Nanobody variants against a DUF35 protein

The target was a DUF35 domain-containing protein from Pseudomonadota.

Target sequence: MPGVEKGPGPDAVFAAKLAEGTFEIQKCGGCGTHVFHPRVICPACGGADLGWVTPTGRGTVYARTVVRRKPERGGDYNVVLVDLEEGVRMMSRIDGIAHDRIVAGLKVTASVGEGAEGEPAVVFLPEGGAQ

Starting nanobody, numbered sequentially along the chain: EVQLLESGGGEVQPGGSLRLSCAASGFTVSDYFMSWYRQAPGKQREWVSTITRRGVTVYAESVKGRFTISRDNAKNTLYLQMSSLRAEDTAVYYCAKVTPKPGTRGKLFDLYWGQGTLVTVKP

This is the structural model for those sequences.
């Protein structure tokens, strides 16, 4: 819908904050639910009072998959679901660990890296450093 | 030792253009996210633009469409091409090297900045 939205939507706000190094997620002022992906309406209560809050950055791997890809397309990568302490689940990847050593329950901490298109993206590192 | 040296600032009329340069030493610019920030008199330093290691560019809404971040890897130099300049663009502009870190309390990287270069857009 080109030209319909003039100001930055919540996805653009999140991306801009991340590009300057700030990781924030939304929290509903009406019901207190934390929200990710960024939205304009709270998915739990339908309210529009979504503010930005700073999470602890700590999470736990819920699920892991390894996507096999030819080296000329960037090689194999992992896709994980990470549960943040605040109760949101994020799709991301784990850096700094062999793909086969990523297991459900692994403790991780947020960082910034490049997503699939080379854009700034939240990624996760093993808590306590590389293994 | 990491060093960043900004240049190219000056006075310009509204609607004018300038190109800022940031010569880097002590590291390779294409190995890091590189950013421009600016600080207007009496205001906090604000983010302007970032270029990722793979060359994807991101802009603050206030400069989108008017500023272009780029780099020359052979010269190890970051650029900011500014056009359609406005009075509110008057600021000291800083080049920054972005070093990712594991985030606690939401801050995912540290910044090293240069000394800055002054851009003045006349009223």
């Amino acid at each position: 819908m080109p030209g319909v939205e003039k100001g930055p939507g919540p996805d653009a706000v999140f991306a801009a904050k991340l590009a300057e190094g700030t990781f924030e997620i939304q929290k509903c002022g009406g019901c207190g639910t934390h929200v990710f992906h960024p939205r304009v309406i709270c998915p739990a209560c339908g309210g529009a009072d979504l503010g930005w809050v700073t999470p602890t950055g700590r999470g736990t791997v819920y699920a892991r998959t390894v996507v096999r890809r030819k080296p000329e397309r960037g090689g194999d990568y992992n896709v994980v679901l990470v549960d943040l302490e605040e109760g949101v689940r994020m799709m991301s990847r784990i850096d700094g660990i062999a793909h086969d050593r990523i297991v459900a329950g692994l403790k991780v901490t947020a960082s910034v890296g490049e997503g699939a298109e080379g854009e700034p993206a939240v990624v996760f590192l093993p808590e306590g450093g590389a293994q | 030792e990491v060093q960043l040296l900004e240049s190219g600032g000056g006075e310009v009329q509204p609607g004018g253009s300038l190109r800022l340069s940031c010569a880097a030493s002590g590291f390779t610019v294409s190995d890091y996210f590189m950013s421009w920030y600016r600080q207007a008199p009496g205001k906090q330093r604000e983010w302007v633009s970032t270029i990722t290691r793979r060359g994807v560019t991101v802009y603050a809404e206030s400069v989108k469409g008017r500023f272009t971040i780029s780099r020359d890897n052979a010269k190890n130099t970051l650029y900011l091409q500014m056009s359609s300049l406005r009075a509110e663009d008057t600021a000291v502009y800083y080049c920054a090297k972005v070093t990712p870190k594991p985030g606690t309390r939401g801050k995912l990287f540290d910044l090293y900045w240069g000394q800055g270069t002054l851009v003045t857009v006349k009223p």

All structures and binding outcomes here were estimated computationally, and none has been measured.

The first design carried K101Y in the binder's CDR3 loop, where the lysine's backbone had hydrogen-bonded to target S111. Should the binder carry this mutation, the prediction went, its affinity would hold steady. The tyrosine only grazed target A110 and S111, suggesting that its ring had little to grip. The starting nanobody remained the incumbent, the best design so far and the base for the next.

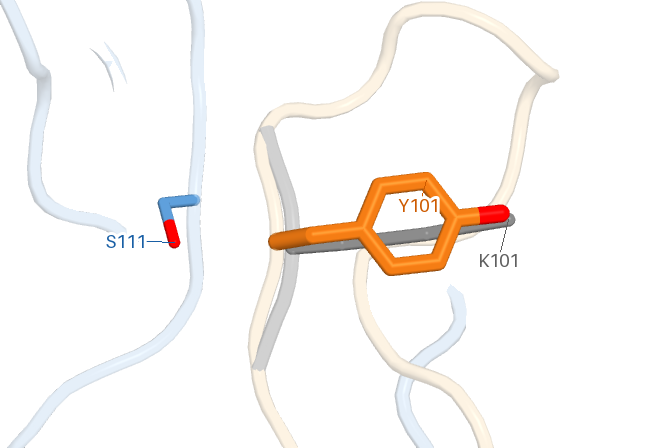
K101Y beside target S111, with the old side chain gray, the new one orange and the target blue. Here and below, any dashes link polar atoms that lie close in one sampled model; the discussion ignores those that don't recur across predictions.

F33N replaced a CDR1 phenylalanine that rested against target E114 and P120. Taken alone, this variant was predicted to bind far less tightly than the incumbent. No reliable pose emerged, but a small polar amide was probably a poor substitute for the ring's broad surface.

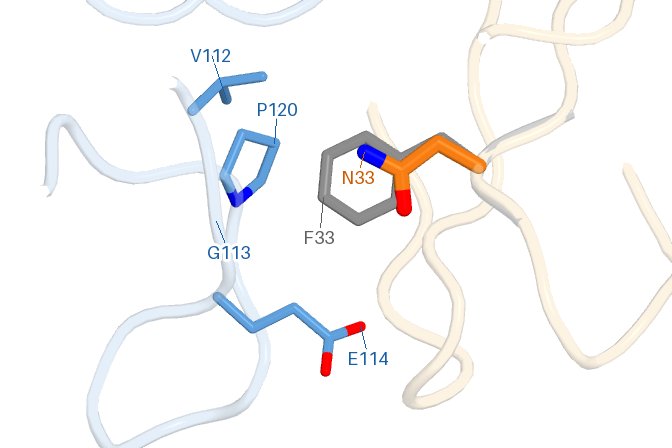
F33N laid onto the earlier pose, with target V112, G113, E114 and P120.

G106Y changed a CDR3 glycine that shared a backbone hydrogen bond with target F23. For predicted binding, it was inconsequential and was not kept. The tyrosine lost that bond and merely brushed target G21, so the bond appeared dispensable.

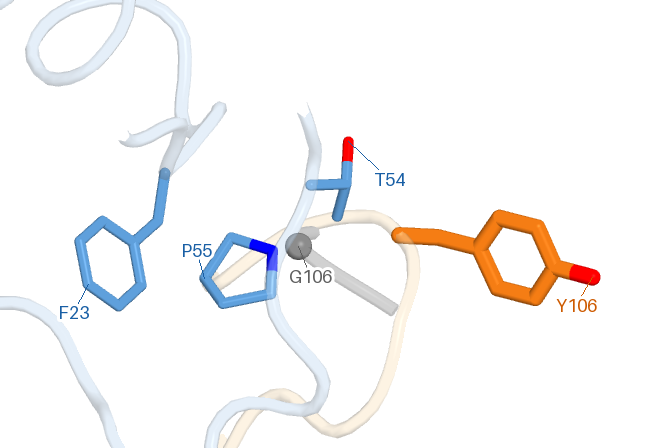
G106Y with target F23, T54 and P55.

F33M+R105L+L108T altered the CDR1 ring over target E114 and P120, plus two CDR3 residues. Binder R105 had only skimmed target T54, P55 and T56, whereas L108 had bonded through its backbone to target G21 and nestled among F23, A110, S111 and V112. Against the incumbent, computed binding came out far worse, with no trustworthy pose. Lost packing at 33 or 108 was a plausible cause, though the mutations' effects could not be separated.

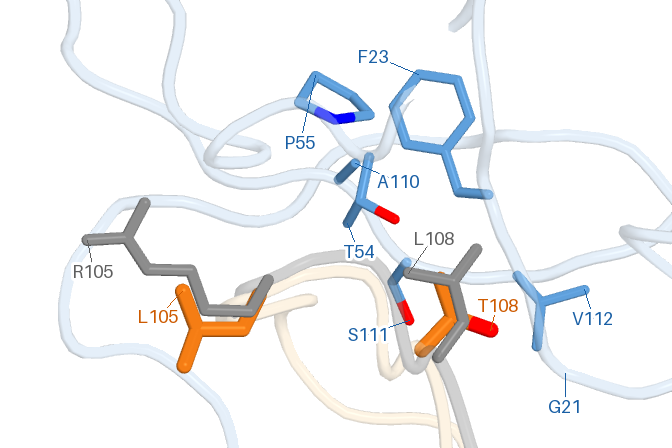
L108T and R105L with target G21, F23, T54 and V112.

F33W put a larger aromatic in place of the phenylalanine on target E114 and P120. Checked in silico, it looked like an upgrade and became the incumbent. The tryptophan kept both contacts, reached target V112 and G113, and hydrogen-bonded to E114, while binder T52 gave up its own bond to that glutamate. An indole probably suited this spot because it offers both a wide face to cover the strand and an NH for the carboxylate.

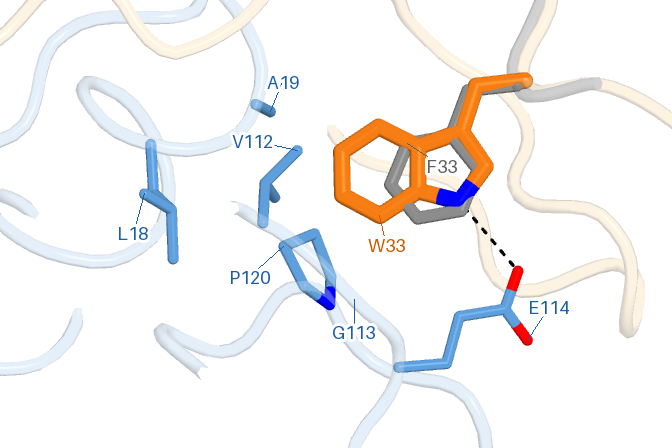
F33W with target V112, G113, E114 and P120.

T104S trimmed a CDR3 threonine in faint contact with target T56, R58 and T109. The predicted call was no real change in binding, and the incumbent stayed. The serine made no lasting contact, and binder G103 lost its backbone bond to target A110, apparently at little cost.

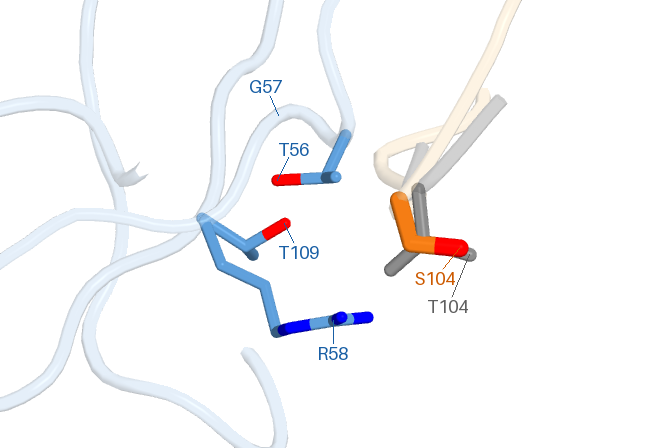
T104S with target T56, R58 and T109.

T52R lengthened a CDR2 residue that lay against target E114 and P120 and hydrogen-bonded to the G118 backbone. Should the binder carry it, affinity was expected to fall sharply. The arginine formed a salt bridge with target E114, but the pose shifted, and binder W33 lost its bond to E114 and its packing against target V112 and P120. The long side chain seemingly did not fit the original arrangement, and new contacts elsewhere did not compensate.

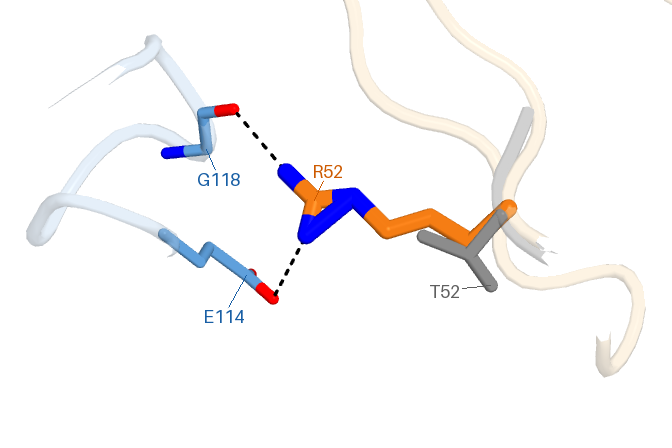
T52R with target E114 and G118, the old binder laid onto the new pose.

W33V exchanged the tryptophan spanning target V112, G113, E114 and P120 for valine. On its own, this variant was predicted to bind much more weakly than the incumbent, and it could not be placed with confidence. Together with F33N, this suggested that the position needed a large aromatic surface, beyond simple hydrophobicity.

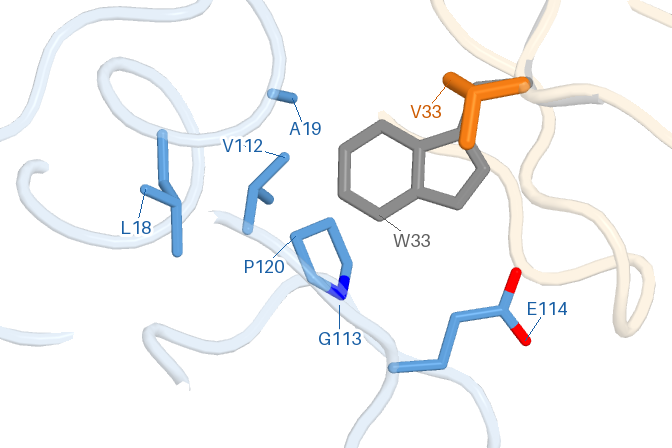
W33V laid onto the earlier pose, with target V112, E114 and P120.

T52R+P102L+F109Q combined the arginine swap near target E114 with two CDR3 mutations. Binder P102 had leaned on target T109 and L125, and binder F109 on target A19, E20 and G21. For modelled binding, the combination was very harmful, and no dependable pose was found. T52R alone had been damaging enough to account for this, so the other two could not be judged.

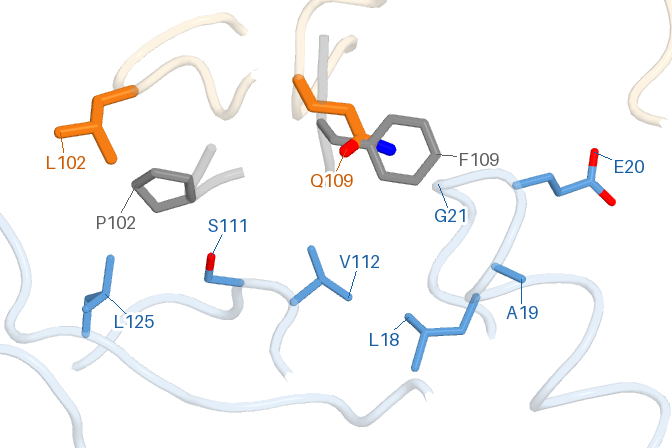
F109Q and P102L laid onto the earlier pose, with target A19, E20, G21 and L125.

G106F again replaced the glycine bonded to the backbone of target F23. Compared with the incumbent, predicted binding was about equivalent, and the mutation was left behind. Like tyrosine, phenylalanine hardly reached target G21, so a ring here seemed to have nothing to settle into.

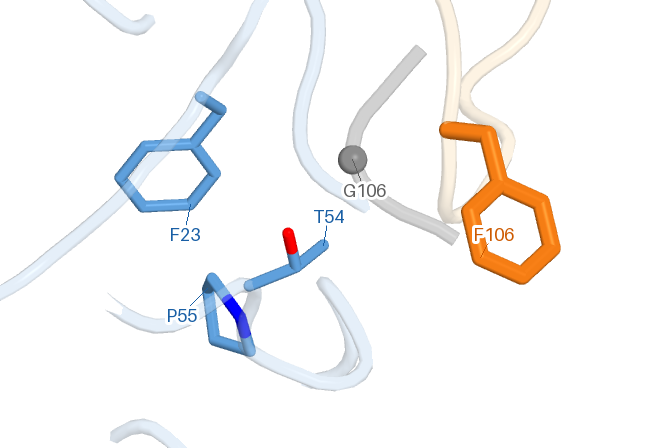
G106F with target F23, T54 and P55.

R54G+P102E+L108F spanned CDR2 and CDR3. Binder R54 had hydrogen-bonded to target E114, G115 and A116 and touched G118; P102 had met target T109 and L125; and L108 had filled the patch around target F23 and V112. In silico, the set looked like a wash and was not adopted. The glycine kept only the backbone bond to E114, the glutamate hydrogen-bonded to T109, and the phenylalanine covered the leucine's patch. Gains and losses may have cancelled, or each may have been small.

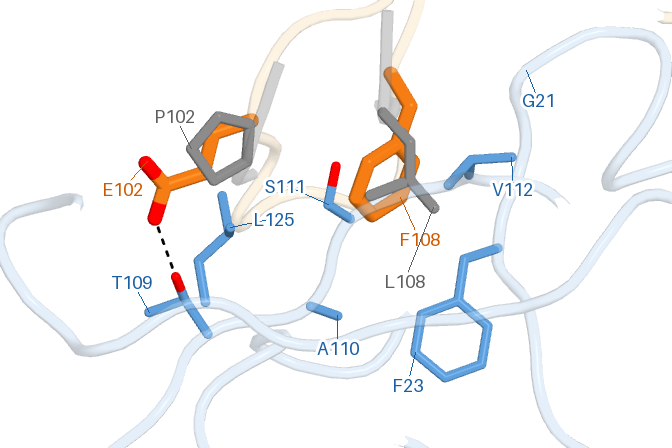
L108F and P102E with target F23, T109, V112 and L125.

R53N+R54Y+T104L replaced both CDR2 arginines and the threonine near target T56, R58 and T109. Binder R53 had held target E114 by a salt bridge and a backbone bond, alongside R54's bonds to target residues 114 to 116. The predicted call was greatly reduced binding. The asparagine scarcely met E114, and binder W33 and T52 stopped packing against it, although the tyrosine touched target E114 and G118 and the leucine reached R58 and T109. Since R54 had been expendable in the previous combination, the lost salt bridge was a reasonable suspect, as was the tyrosine's bulk.

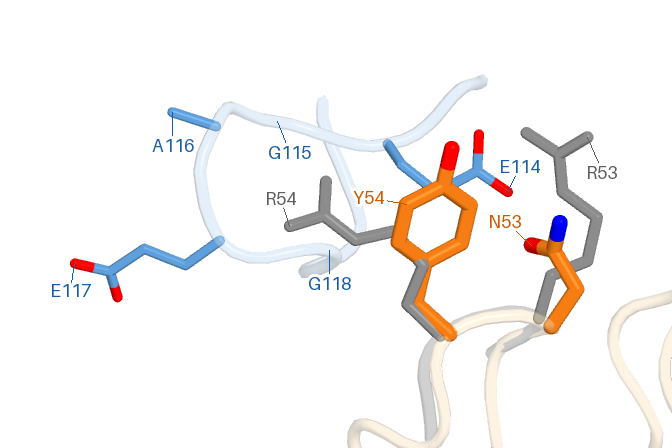
R54Y and R53N with target E114, G115, A116 and G118.

V56Y+T104S+F109H changed a CDR2 valine lying on target G118 and E119, the loosely engaged threonine, and the phenylalanine on target A19, E20 and G21. Should the binder carry all three, its affinity was predicted to rise, making this the new incumbent. The tyrosine extended to target P120, the histidine hydrogen-bonded to the target G21 backbone, and binder E61 picked up target P8. The serine had no stable contact and had been neutral alone, so the gain likely came from one or both of the others.

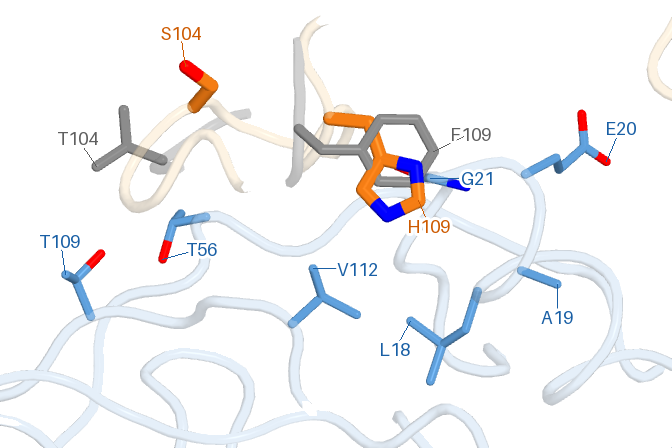
F109H and T104S with target A19, E20, G21 and T56.

T52S+G106D+L108F altered the threonine by target E114, G118 and P120, the glycine bonded to target F23, and the leucine on target F23, S111 and V112. Taken together, these were predicted to bind less tightly than the incumbent. The serine no longer touched P120, the aspartate lost the F23 bond, and the phenylalanine met target T54 and G57 without the backbone bond to G21. L108F had been tolerated in another combination, so accumulated losses may have been responsible.

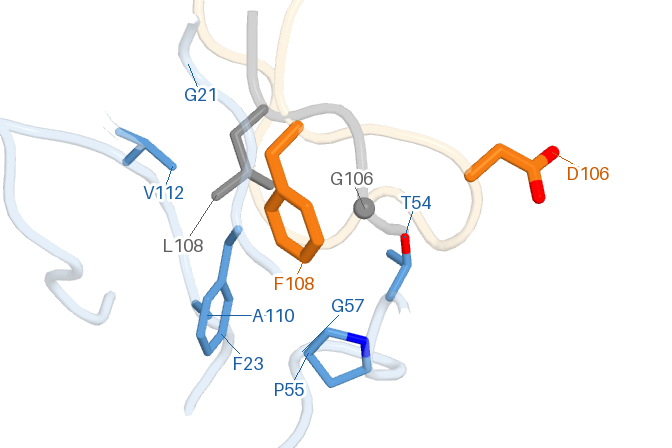
L108F and G106D with target G21, F23, T54 and G57.

G103V added a side chain to a CDR3 residue that had offered only a backbone bond to target A110. Checked computationally, it looked like an upgrade and was kept. The valine preserved the bond and tucked against target F23, G57 and A110, while binder K101 gained a backbone bond to target S111 and binder L108 added packing on target G21 and T22. The small branched group probably filled a hydrophobic gap and steadied the loop.

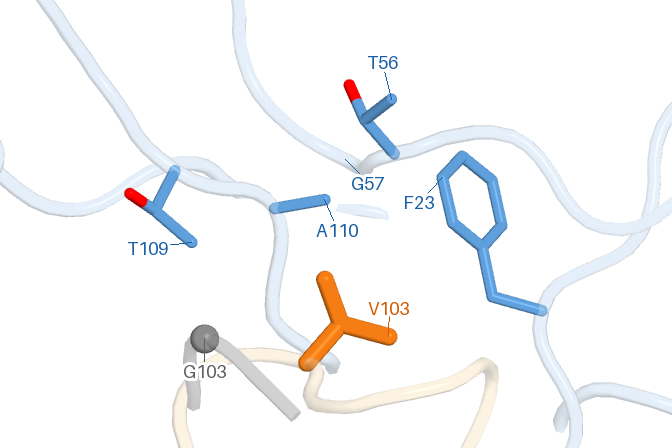
G103V with target F23, G57 and A110.

The best design overall carried F33W+V56Y+G103V+T104S+F109H. It had a confidently modelled interface and was predicted to bind far better than the start.

Final sequence: EVQLLESGGGEVQPGGSLRLSCAASGFTVSDYWMSWYRQAPGKQREWVSTITRRGYTVYAESVKGRFTISRDNAKNTLYLQMSSLRAEDTAVYYCAKVTPKPVSRGKLHDLYWGQGTLVTVKP

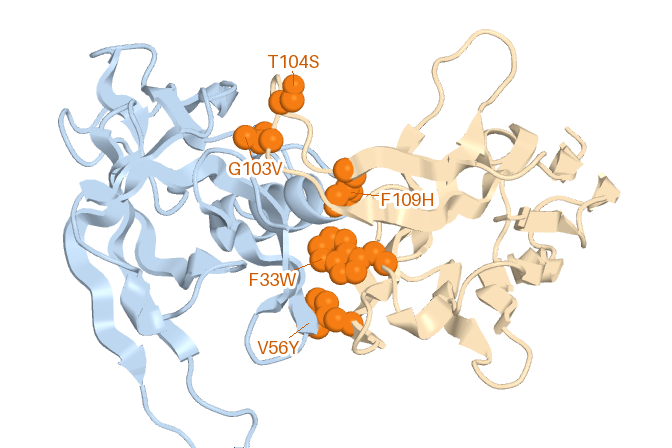
The whole final complex, with the target pale blue, the binder pale orange and side chains that differ from the start as orange spheres.

The predictions favored a binder that gripped two neighboring areas. Around target E114 and P120, they preferred a large aromatic at binder position 33, with tryptophan the best tried, and a compact threonine at 52. Arginine at 53 and tyrosine at 56 also looked useful, though neither was tested alone. Around target F23 and the A110 to V112 strand, they favored valine at binder 103 and, less certainly, a sizable hydrophobe at 108 and histidine at 109 beside target G21. Binder framework W47 covered the adjacent target helix but was never varied.

Tyrosine at binder 101, serine at 104 and aromatics at 106 brought no predicted gain on their own. The changes to avoid were small side chains at 33, arginine at 52, and combinations that loosened the hold on target E114 or removed several CDR3 backbone bonds at once.